# Interface substitutions in a minibinder against a BrnT family toxin

Target, a BrnT family toxin: MLDFEWDEQKAALNLAKHGVSLTDASAVFKDPFAFDTEDRSMDYGEIRRRIIGLGNGRFLTVIYTERGETIRLISARKATPAERREYEDARW

Starting binder: RRLLSEASPEEKRRARKILERLERNAKRIAIWAQGEARKEGEFDEEGFREAMRKVLDVLGEPSEELIDRLLRAKPEERERILRELRERLEQ

All structures and effects on binding described here were predicted by computation, and none was measured.

## The binder loop and the middle of helix 1

The first mutant, E42G, was predicted to leave the complex about as stable as with the starting binder, which remained the template (the best design so far). Binder Glu42, in a loop, had only grazed target Ala27 and Lys30. Glycine still brushed Lys30, and binder Glu40 gained a salt bridge to that lysine, suggesting that the Glu42 side chain was dispensable.

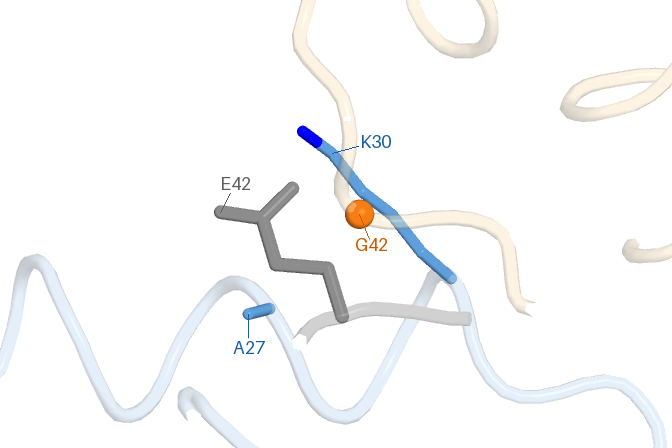
E42G near target Ala27 and Lys30, with the old side chain in gray, the new residue in orange and target residues in blue. Throughout, dashed lines are the polar contacts of just the one model drawn; a bond that most other predictions lack is treated as absent in the text.

R21M, in helix 1, was predicted to destabilize the complex greatly. Binder Arg21 had hydrogen-bonded to the backbone of target Phe33, Glu86 and Tyr87 while resting against Phe33, Phe35 and Ala90. The mutant could not be placed reliably on the target, plausibly because methionine lacks the hydrogen-bond donors of arginine's side chain.

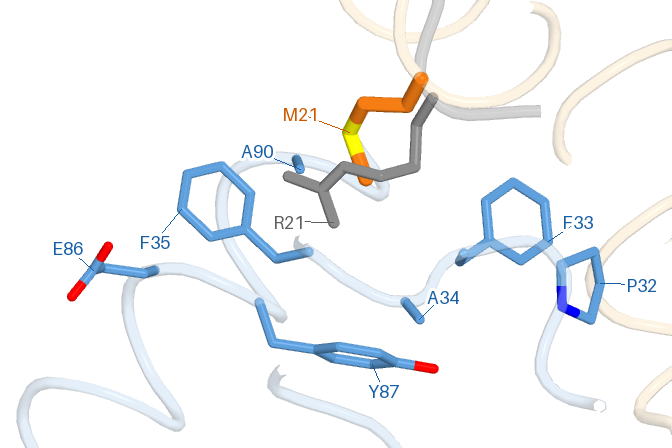
R21M with target Phe33, Phe35, Glu86, Tyr87 and Ala90.

Combining R21K with V55P in helix 2 also gave a large predicted destabilization. Binder Lys21 kept the backbone bonds to target Phe33 and Tyr87 but not Glu86, and binder Lys17 lost its salt bridge to target Asp89. Target Trp92 gained contact with binder Pro55 and Glu11 while losing Ala15. Poorer hydrogen bonding, helix distortion by proline, or both could have been responsible.

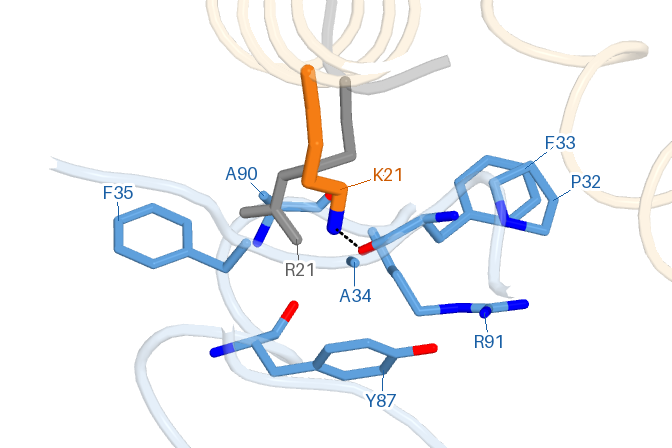
R21K with target Phe33, Ala34, Phe35, Tyr87 and Ala90.

## Helices 1 and 2 and the target's C-terminus

The helix 2 swaps K54P and V58P were together predicted to destabilize the complex. Both original residues had lain against target Trp92, whereas neither proline made a lasting contact. Binder Ala15 and Ile18 also lost Trp92, although Ile18 and Met52 gained target Phe33. Proline cannot donate a helical backbone hydrogen bond, so the pair may have deformed the surface holding the tryptophan.

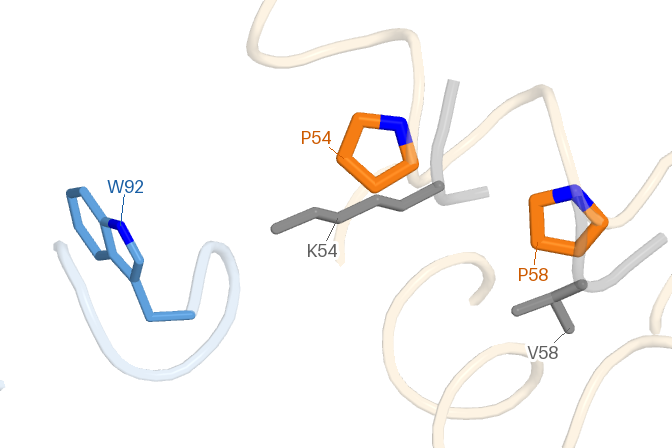
K54P and V58P beside target Trp92.

For R28V with V55D, the prediction was a severe loss of complex stability, and no dependable binding arrangement emerged. Binder Arg28 had contacted target Phe29 and formed a salt bridge with Asp36, which valine cannot do. The other swap put a charge where binder Val55 had skimmed target Trp92. Their effects were not separated.

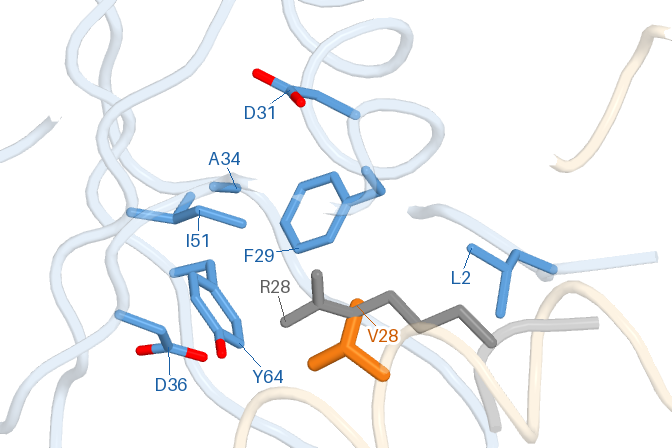
R28V with target Phe29, Asp36 and neighboring residues.

R21K on its own was predicted to destabilize the complex sharply, leaving the binder's placement uncertain. Positive charge therefore seemed insufficient at this position. Arginine's flat guanidinium group can probably link the target backbone at Phe33 and at Glu86 and Tyr87 in a way that lysine's amine cannot.

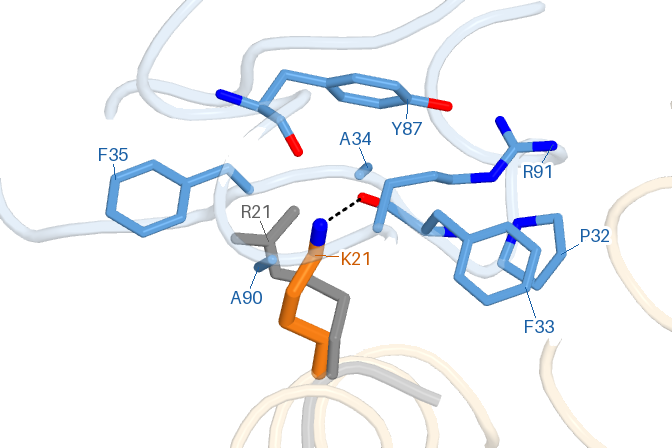
R21K alone, with target Phe33, Phe35, Tyr87 and Ala90.

A mutant carrying N25M and K54W was expected to form a far less stable complex. Binder Asn25 had hydrogen-bonded to the backbone of target Pro32 and Ala34, and binder Lys54 had leaned on target Trp92. Loss of the amide or crowding by the new tryptophan might explain this, but no reliable model of the complex was available to distinguish them.

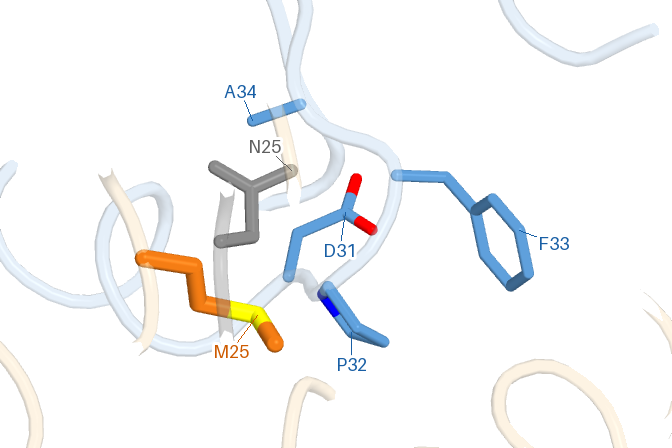
N25M with target Asp31, Pro32, Phe33 and Ala34.

Pairing R14V with R21K was predicted to be strongly destabilizing, again without a well-defined complex. Binder Arg14 had bonded to the backbone of target Arg91 and contacted Trp92. Because R21K alone had fared similarly, the mutant revealed little about valine at position 14.

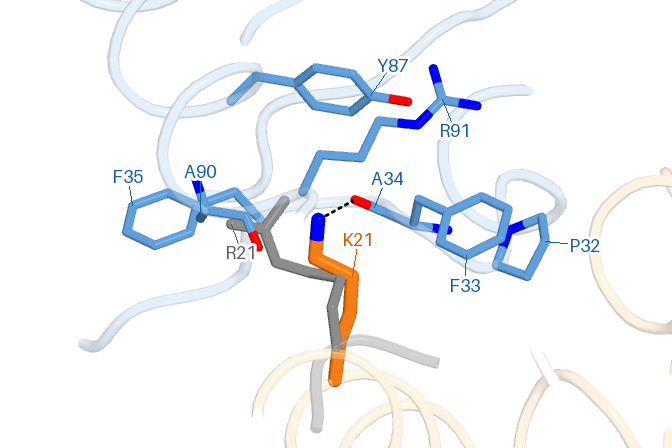
R21K from the R14V and R21K mutant, with target Phe33, Phe35, Tyr87 and Ala90.

R14K with E42A left the predicted stability essentially unchanged. Binder Lys14 retained target Trp92 but lost the bond to the Arg91 backbone. Binder Ala42 settled against target Ala27, and binder Ile29 reached target Lys30. Lysine thus appeared more acceptable at position 14 than at 21, although the starting binder remained the template.

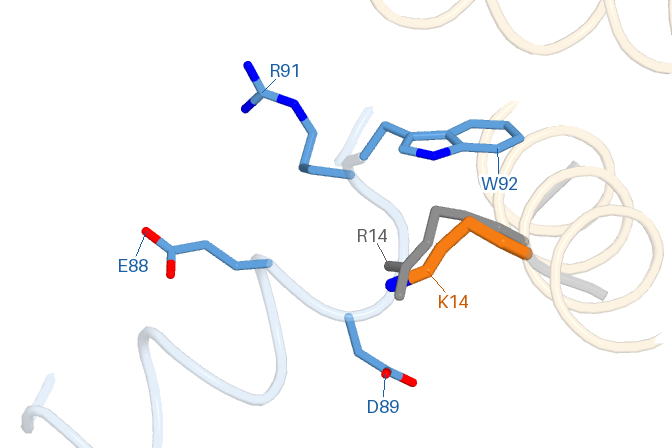
R14K with target Glu88, Asp89, Arg91 and Trp92.

## Helix 4 and the surface facing target Pro32 and Phe33

R78L, in helix 4, was predicted to stabilize the complex, and this mutant became the template. Neither arginine nor leucine made sustained contact with the target there. Elsewhere, binder Trp32 left target Pro32 for Leu2 and a hydrogen bond to the Phe29 backbone, while binder Asp44 came against Pro32. An indirect effect through the binder's fold was possible, but the contacts did not establish a cause.

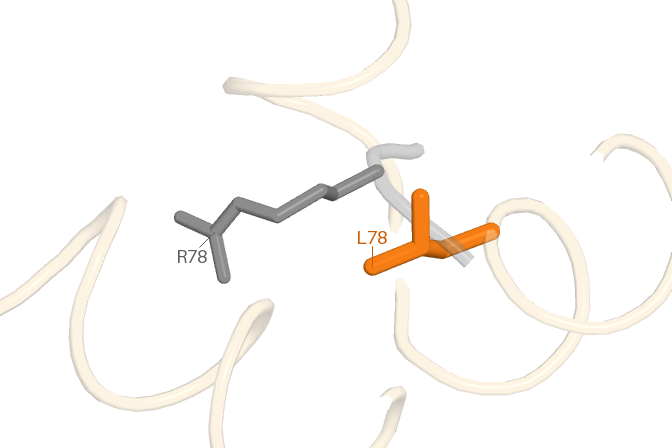
R78L, with no target residue close enough to be drawn.

Adding F48W and V58F to the new template was predicted to destabilize the complex. Binder Phe48 had only grazed target Phe33, and tryptophan touched Pro32 and Phe33 just as lightly. Binder Phe58 lost the contact that valine had made with target Trp92. That loss may have mattered, although neither swap was examined alone.

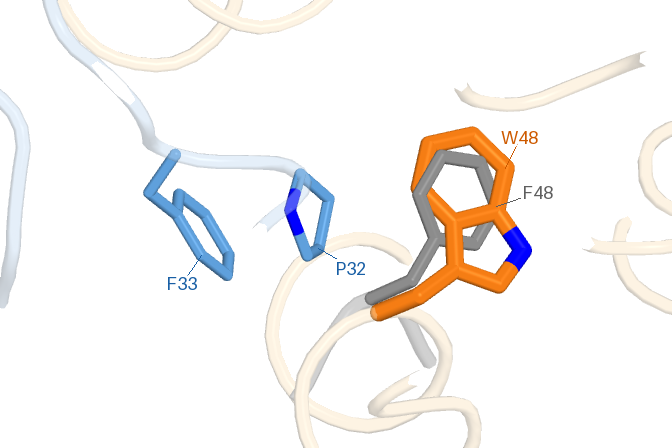
F48W near target Pro32 and Phe33.

A15F with L22T brought a steep fall in predicted stability. Binder Leu22 had covered target Pro32 and Phe33, whereas threonine reached only Phe33, and binder Asp44 also lost Pro32. Target Trp92 gained packing from binder Phe15 and Ala51 but lost Val58. A shorter, polar side chain probably suited the Pro32 patch poorly, though the bulk of Phe15 could also have contributed.

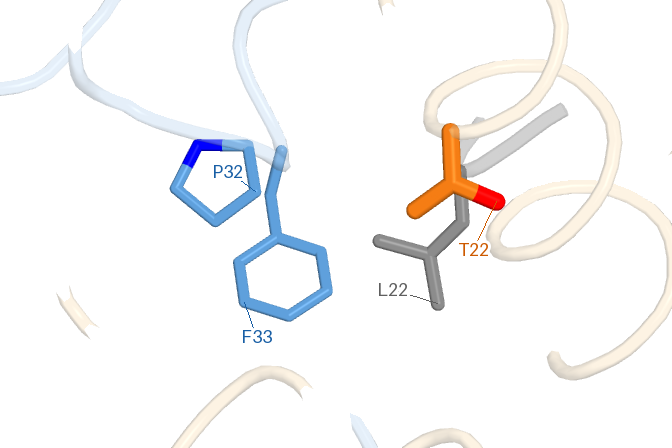
L22T beside target Pro32 and Phe33.

The single swap N25Y was predicted to destabilize the complex greatly. Tyrosine lay against target Lys30, Asp31 and Pro32 but gave up asparagine's bonds to the Pro32 and Ala34 backbone. Binder Arg28 lost target Leu2 and Tyr64, and binder Arg24 approached the like-charged target Arg49. The ring seemed to shift the interface at a site better suited to a compact amide.

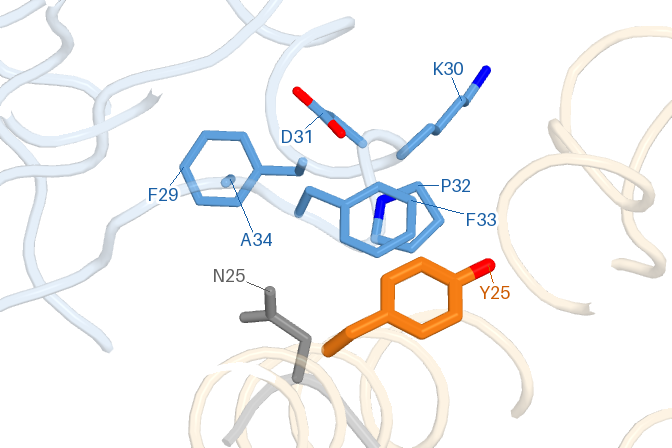
N25Y with target Lys30, Asp31, Pro32 and Ala34.

## The surroundings of target Trp92 and the interface margins

I18M with F48W had little net effect on predicted stability and was not carried forward. Binder Ile18 had contacted target Ala90, Arg91 and Trp92; methionine kept Arg91 and reached Phe33 instead of the others. Binder Trp48 met target Pro32 as binder Asp44 lost it. Gains and losses in packing may have roughly cancelled.

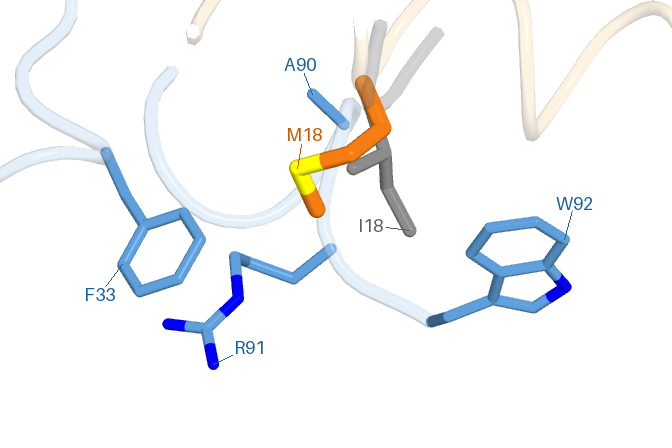
I18M with target Phe33, Ala90, Arg91 and Trp92.

Together, I18V and V55I were predicted to stabilize the complex, and both joined R78L in the template. The smaller binder Val18 preserved contact with target Ala90, Arg91 and Trp92. Binder Ile55 reached Trp92, which Val55 had not held consistently, while binder Val58 withdrew from it. Redistributing hydrophobic bulk between the helices may have improved the fit around the tryptophan, but neither swap could be credited alone.

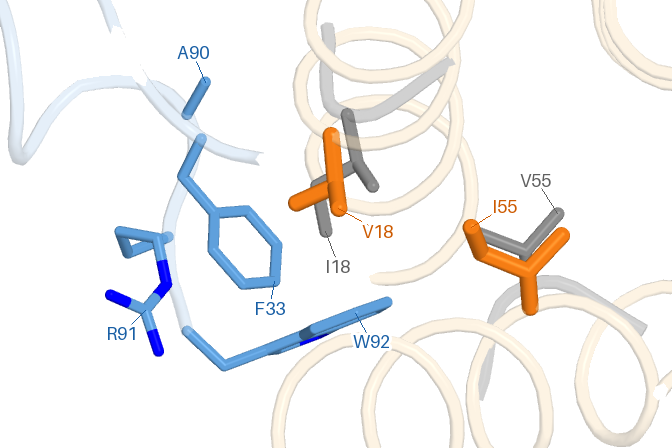
I18V and V55I with target Phe33, Ala90, Arg91 and Trp92.

R14K, now alone, was predicted to be about neutral, and the template kept arginine. Both side chains bonded to the backbone of target Asp89 and Arg91 and rested on Trp92, with lysine also packing against Arg91. Either long, basic residue appeared adequate.

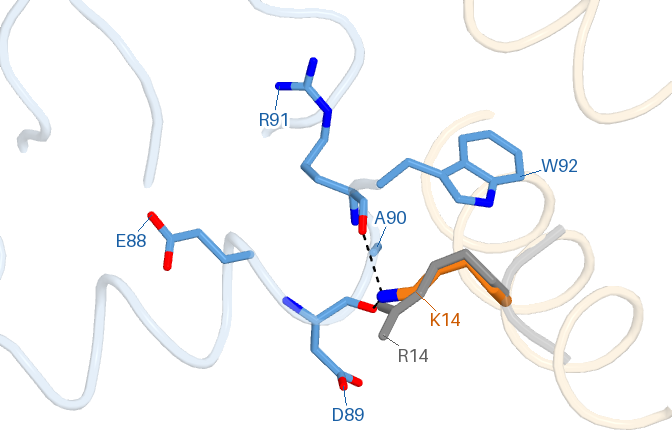
R14K with target Asp89, Ala90, Arg91 and Trp92.

With R38K, in helix 1, the computed stability scarcely moved, so the swap was not retained. Neither residue engaged the target steadily, consistent with a conservative change outside the interface.

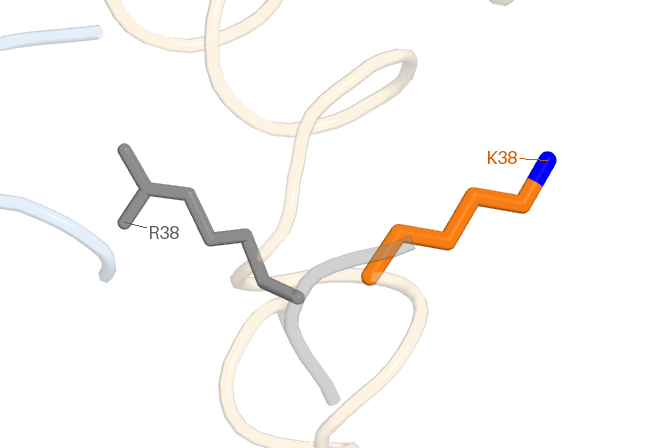
R38K, with the old binder laid onto the new pose and no target residue close enough to be drawn.

G47T, in helix 2, was predicted to destabilize the complex. Threonine packed against target Phe33, which glycine had only brushed, but binder Asp44 lost target Pro32. The branched side chain may have crowded this region and displaced the neighboring binder loop.

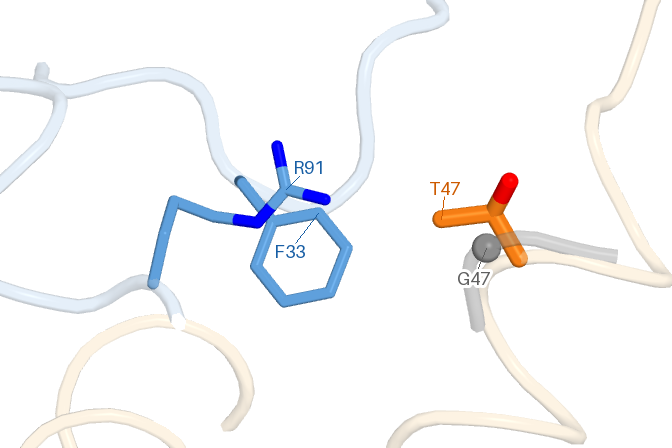
G47T near target Phe33 and Arg91.

## The interface as a whole

The best design carried I18V, V55I and R78L. Its interface was modelled with confidence, and its complex was predicted to be far more stable than that of the starting binder.

Final binder: RRLLSEASPEEKRRARKVLERLERNAKRIAIWAQGEARKEGEFDEEGFREAMRKILDVLGEPSEELIDRLLRAKPEELERILRELRERLEQ

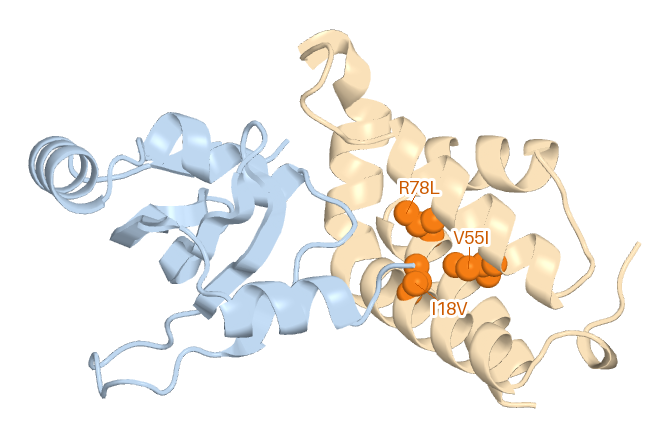
The final complex, with the target in pale blue, the binder in pale orange and the side chains changed by I18V, V55I and R78L as orange spheres.

The predictions favored a binder that hydrogen-bonded to the target backbone through arginine at position 21 and asparagine at 25. Around these, they favored aliphatic side chains of moderate size: binder Leu22 on target Pro32 and Phe33, and the binder pair Val18 and Ile55 on target Trp92. The final model also paired binder Arg28 with target Asp36 and Glu66, binder Lys17 with target Asp89, and binder Trp32 with target Leu2, Phe29 and Lys30, although these contributions were not isolated. Binder position 14 accepted arginine or lysine, position 42 tolerated small residues, and leucine was preferred to arginine at 78, away from the target.

The predictions disfavored methionine or even lysine at binder position 21, tyrosine at 25 and threonine at 47. On the less direct evidence of paired swaps, they also argued against proline or aspartate in the stretch of helix 2 facing target Trp92, large aromatic residues at 15, 54 or 58, and a short polar residue at 22.